User: The target is a universal stress protein from Halonotius.

Target sequence: MTGRSGLLTRPIVPVSDADDAVETYDALRPEIDPECCQPLVVSVVATTDGDDTTQRAATDRATDAVDRFASLAAGDGIDVDTDVLTGDDIAASIIEAASDNDASAIAFHSRGGSDWLDIVAGGVRTALIVKSNIPIVVLPADDQ

Starting minibinder: MPPVAEEVIRRYPGRVRLGPAIPYPYPNPNEVLVPLIVRLDERRPMYVFNYMRPSQVAELRRRLN

Predicted structure:
Amino acid sequence: MTGRSGLLTRPIVPVSDADDAVETYDALRPEIDPECCQPLVVSVVATTDGDDTTQRAATDRATDAVDRFASLAAGDGIDVDTDVLTGDDIAASIIEAASDNDASAIAFHSRGGSDWLDIVAGGVRTALIVKSNIPIVVLPADDQ
Amino acid sequence: MPPVAEEVIRRYPGRVRLGPAIPYPYPNPNEVLVPLIVRLDERRPMYVFNYMRPSQVAELRRRLN
């Protein structure tokens, strides 16, 4: 329905591992409409480091993450797409995926800070917030 | 008013406030990054970050104050 807007109708949802996927889904679920929303959950594997064993472990972790999110969503009747991205720059890879998929937002959950200043301090989350040309949604963490 | 801000305010009536400008270099000299802070329940804010023009920020601060 047009009154519900497009902000969370096609979110790109980056997750780093299965635990992050669970926490992110729990935070996202109340804010989306199952009938109007189709998330694309992604996880990024760096291309520059490690031997074959390390690379394989990172790919397995990323696959487990997106699959865990999709399994939770399926249990609630929400259809999601999954993708494991490979890139040297994690934030840039996520932003590119958002552009390629005409995403409405990039949505991720807070890992702990009690204030938005803590959320923007360092790392991939900061890069997404600063570099993205579409809205960034930081979902609340339950375990404050 | 920026379209994302109007949507957020409509979706969460009475629960939105505007935070201070983010202390990072802005890649667009005509825009600033200021969070919309959404109270979903008593203790769990959601944040929406989007670049907006300084005039839009001033308009939002007046409307949300």

All structures and effects here are computed predictions, not measurements.

What does P45L+Y47T+F49Y do to the binder in the first round?

Reply: Predicted affinity rises, making this the running best. On the binder's third strand, Y49 adds a hydrogen bond to the backbone of target W116. T47 gives up the tyrosine's packing against target W116, I119 and V138 but keeps its backbone pairing with V138, while L45 only grazes the target. No mutation can be credited alone.

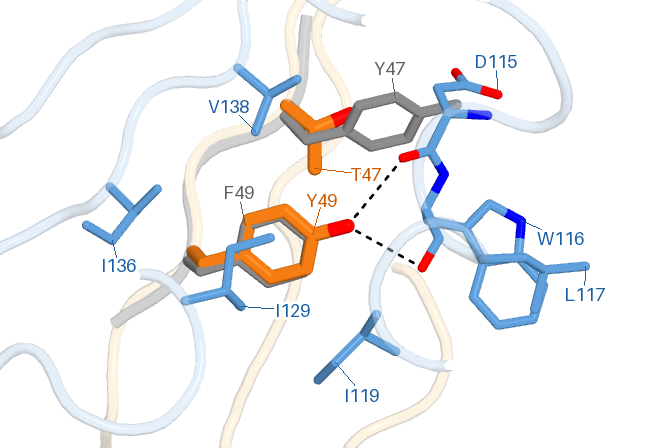
F49Y and Y47T near target W116, I119 and V138, with old side chains gray, new ones orange and target residues blue. These views use one predicted model apiece and draw its polar contacts as dashes; the text follows the consensus of the predictions, so the two can differ.

User: Building on that, what about I37V+L45F+Y49W?

Reply: The round is predicted to be neutral, so the running best stays. V37 loses contact with target W116. W49 keeps its packing with target I129 and backbone pairing with I136, but sheds its other contacts. F45 remains peripheral.

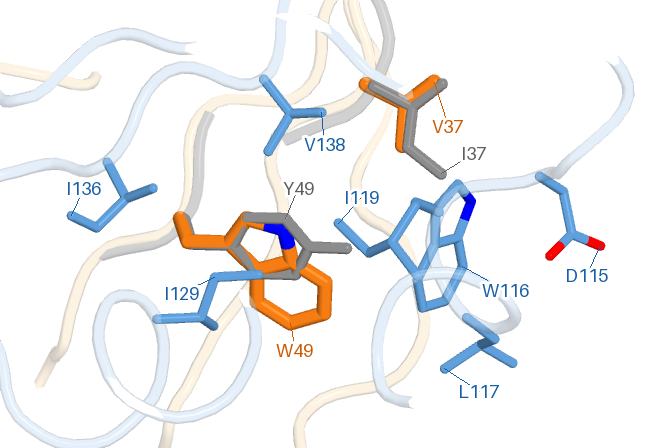
Y49W and I37V near target W116, I129 and I136.

User: And I37M+L40Y+M46R?

Reply: Predicted affinity falls sharply, and the mutations are dropped. No reliable complex emerges, so the new contacts are unknown. M46 lies against target V137 and L139 in the running best, and a charged arginine may suit that greasy patch poorly.

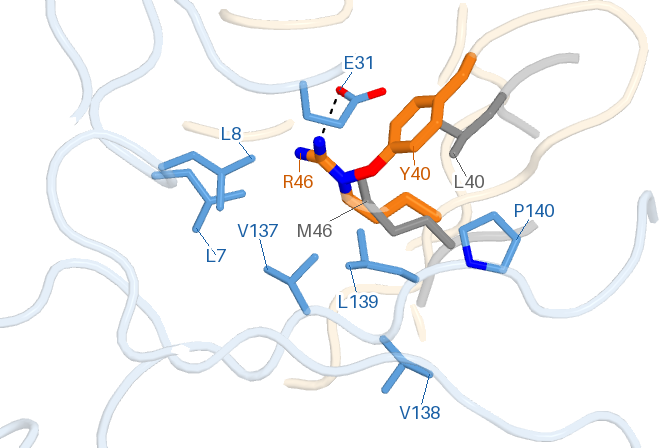
M46R and L40Y near target E31, V137 and L139.

User: How does E7S+M46Y+Y49W fare?

Reply: It is predicted to bind worse and is set aside. S7, in the first helix, loses the hydrogen bond to target L7's backbone. Y46 reaches target L7, L8 and E31, but binder Y12 and L40 lose their contacts with E31. Since Y49W also appears in a neutral round, the other mutations are likelier causes.

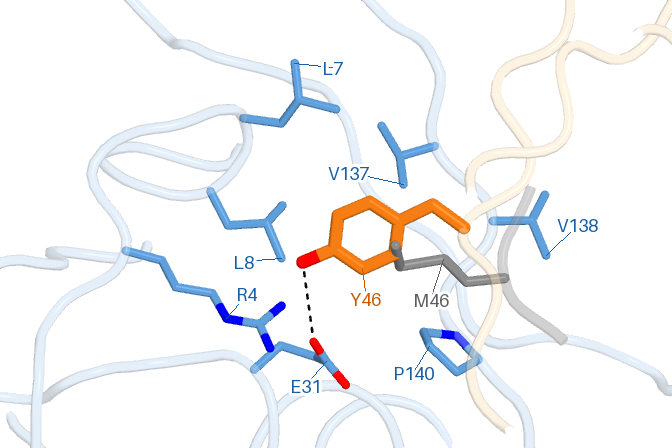
M46Y near target L7, L8, E31 and V137.

User: What happens with E7G+P20A+Y26R?

Reply: Predicted affinity holds steady, and the running best stands. The three positions let go of target G6 and L7, W116, and K131, respectively, which suggests those contacts are dispensable.

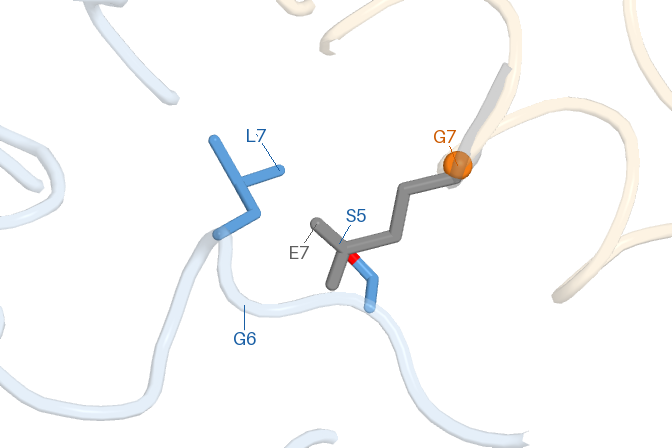
E7G beside target S5, G6 and L7.

User: What about I37A+T47P+V48K?

Reply: The predicted effect is strongly negative, and the round is discarded. There is no dependable structure to inspect. However, proline lacks the amide hydrogen used in strand pairing, so it could disrupt the link to target V138. Lysine also puts a charge where V48 meets target L7 and V137.

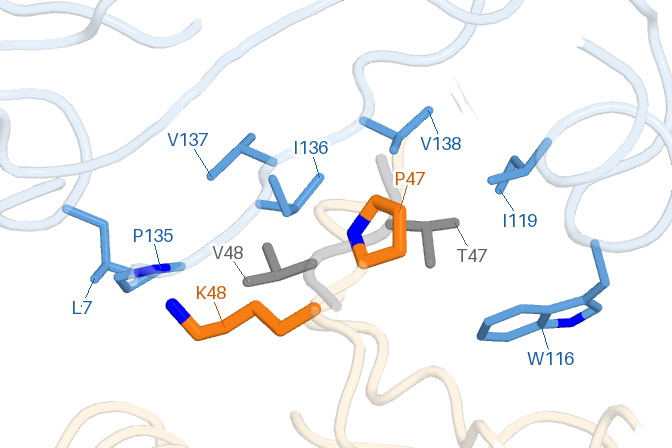
T47P and V48K near target L7, V137 and V138.

User: And P20R+Y24L+L45V?

Reply: No real change in affinity is predicted, so nothing carries forward. R20 loses target W116, L24 takes over the tyrosine's contact with target V130, and V45 stays marginal. Position 24 apparently does not need a ring.

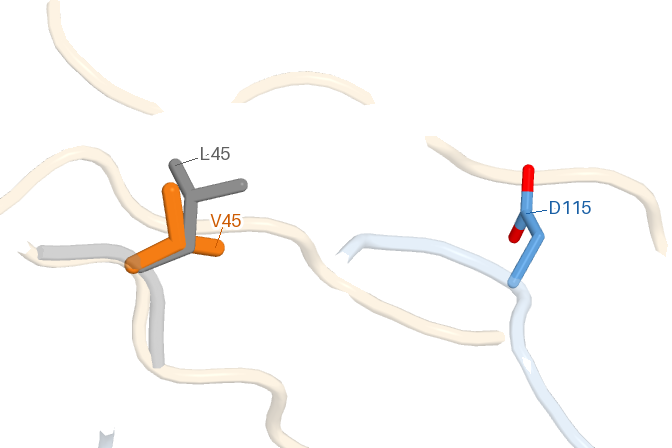
L45V with target D115.

User: What does I22L+R44K+Y49E do?

Reply: This round is predicted to be deleterious and is not kept. K44 lacks the arginine's salt bridge to target E31. E49 keeps its backbone pairing but loses packing with target I136 and V138 and the bond to W116. A carboxylate probably fits this hydrophobic site badly.

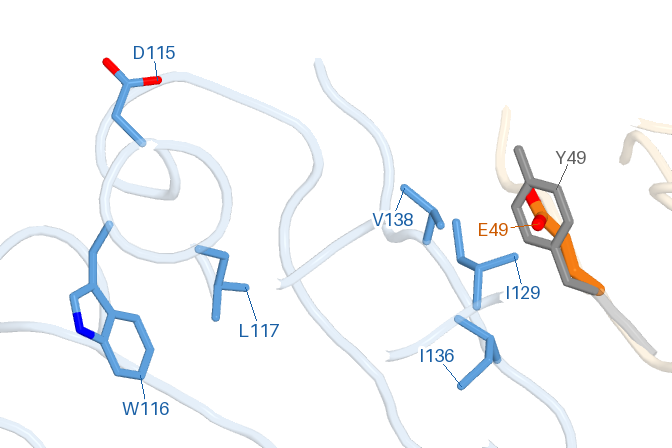
Y49E near target W116, I129, I136 and V138.

User: How about L33V+M46V+Y51W?

Reply: Predicted affinity drops steeply, leaving the running best in place. The shorter V46 no longer reaches target L139, W51 loses the hydrogen bond to target V130's backbone, and V33 has no lasting contact. The binder also shifts, pulling its E7 away from target L7.

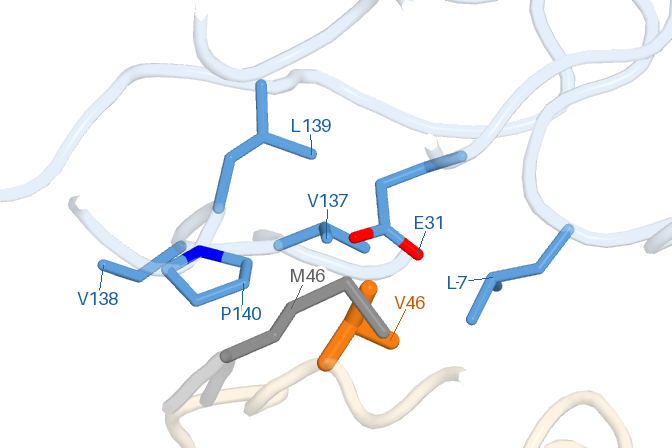
M46V near target E31, V137 and L139.

User: What is the effect of E7D+N28P+V57A?

Reply: The predicted effect is positive, and this becomes the running best. D7 only brushes target S5, G6 and L7, and positions 28 and 57 make no persistent target contact before or after. Binder L33 and N50 gain packing with target I129 and P135, but other contacts vanish, so the interface does not clearly explain the gain.

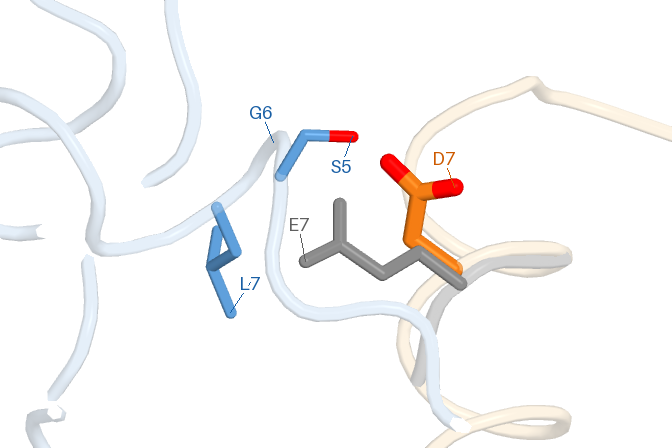
E7D beside target S5, G6 and L7.

User: From there, what about R10L+L33H+Y49A?

Reply: The design is predicted to bind much worse and is dropped. A49 touches target W116 but abandons I129, I136 and V138, probably leaving that hydrophobic site underfilled. The more polar H33 loses target V130, and position 10 stays off the interface.

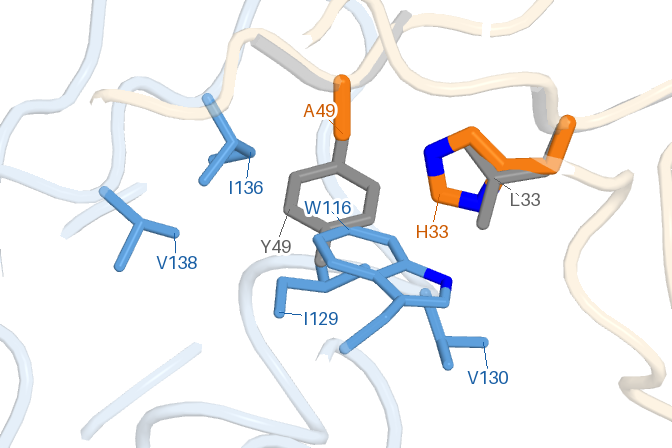
Y49A and L33H near target I129, V130, I136 and V138.

User: And L40A+R44P+V48I?

Reply: Predicted affinity falls, so the running best is unchanged. A40 loses target E31 and P140, and P44 gives up the salt bridge to E31. I48 preserves the valine's contacts with target L7 and V137, which points toward the other two mutations.

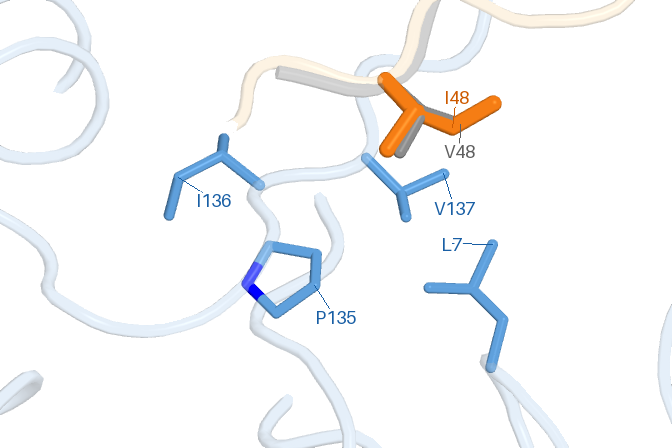
V48I near target L7 and V137.

User: What comes of L40R+Y49F+M52F?

Reply: The combination is predicted to be beneficial and becomes the running best. R40, on the second strand, retains packing with target E31 and P140 and forms a salt bridge to E31 as binder R44 loses its own. F49 adds packing with target W116 to that with I129, I136 and V138, while F52 makes no stable contact. Either interface change could contribute.

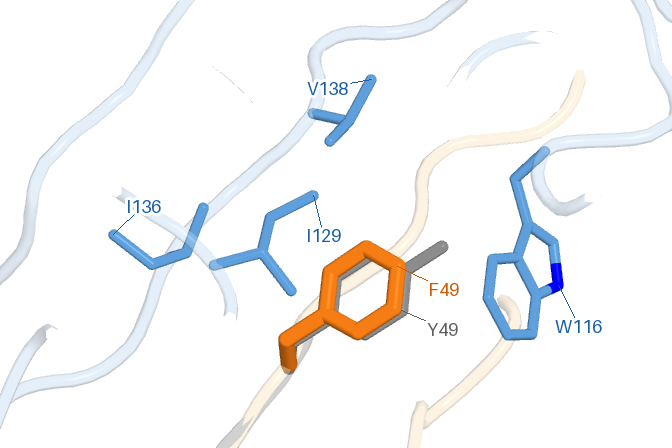
Y49F among target W116, I129, I136 and V138.

User: On that design, how does I22K+Y24F+M46F do?

Reply: Predicted affinity falls a long way, and the mutations are left behind. K22 largely withdraws from target W116, while F24 and F46 keep their predecessors' partners. Binder R40 and R44 lose packing with target P140 and A141, perhaps because a rigid ring at 46 fits less well than flexible methionine.

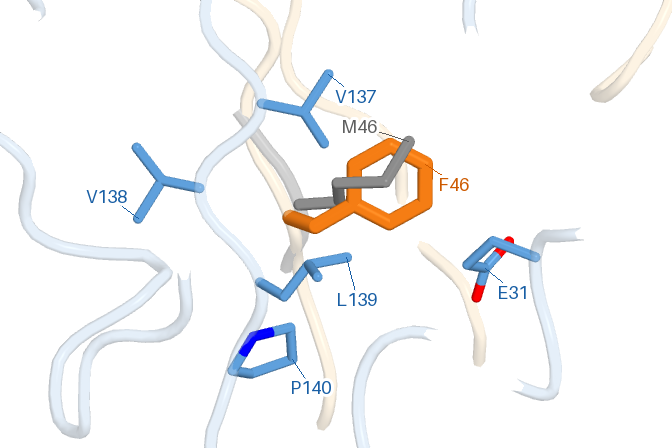
M46F near target E31, V137, L139 and P140.

User: What about V4N+R39Q+M46L?

Reply: It is predicted to bind far worse and is not adopted. Q39 loses the salt bridge to target D143, and the branched L46 keeps target V137 and P140 but misses E31 and L139. N4 still meets target P135, now with a polar group. Any of these could matter.

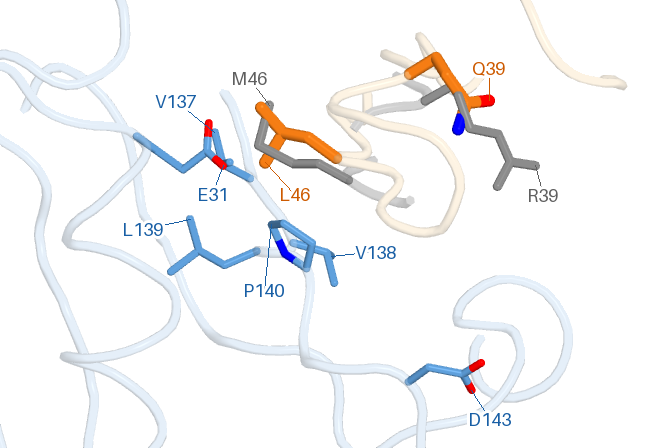
M46L and R39Q near target V137, L139 and D143.

User: And P35V+L45I+F49Q?

Reply: The predicted effect is negative, so the running best holds. V35 and I45 preserve the earlier contacts, but Q49 loses packing with target W116, I136 and V138. Replacing the ring with a polar amide is the likeliest cause.

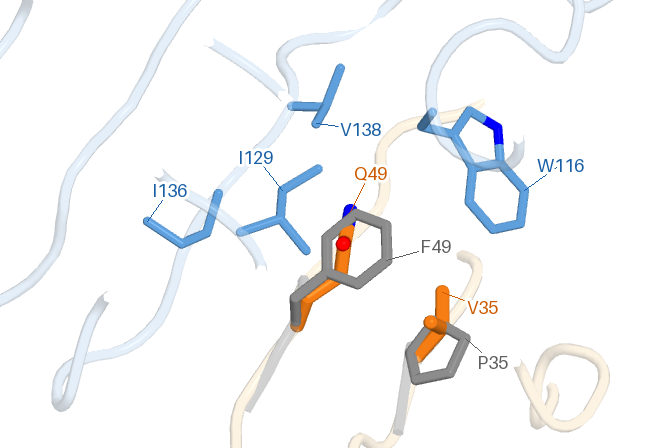
F49Q and P35V near target W116, I129, I136 and V138.

User: Which design is best overall, and what does this target want?

Reply: The best comes from the L40R+Y49F+M52F round and is predicted to bind far better than the start. It carries E7D+N28P+L40R+P45L+Y47T+M52F+V57A, with position 49 back to phenylalanine.

Final sequence: MPPVAEDVIRRYPGRVRLGPAIPYPYPPPNEVLVPLIVRRDERRLMTVFNYFRPSQAAELRRRLN

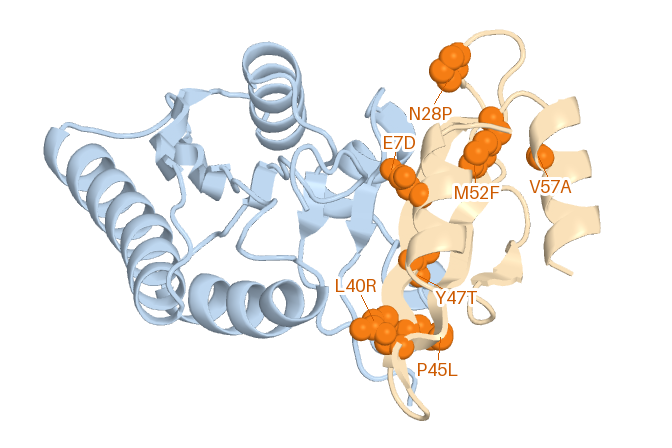
The final complex, with the target pale blue, the binder pale orange and side chains that differ from the start as orange spheres.

The predictions favor a binder strand that pairs with the target's backbone, joining binder 45, 47 and 49 to target A141, V138 and I136. Position 49 appears to need an aromatic ring against target I129, I136 and V138, with phenylalanine or tyrosine in the improved designs and tryptophan tolerated in one round. Methionine is favored at 46, over target V137 and L139: every round replacing it lowers predicted affinity, though always alongside other mutations.

Around this core, the predictions favor hydrophobic side chains at binder 33 and 48, tyrosine at 51 to bond with target V130's backbone, and arginines at 39 and 40 facing the target's acidic D143 and E31. Binder positions 7, 20, 26 and 45 look more forgiving. The predictions argue against small or polar residues at 49, charges at 46 or 48, and proline within the pairing strand.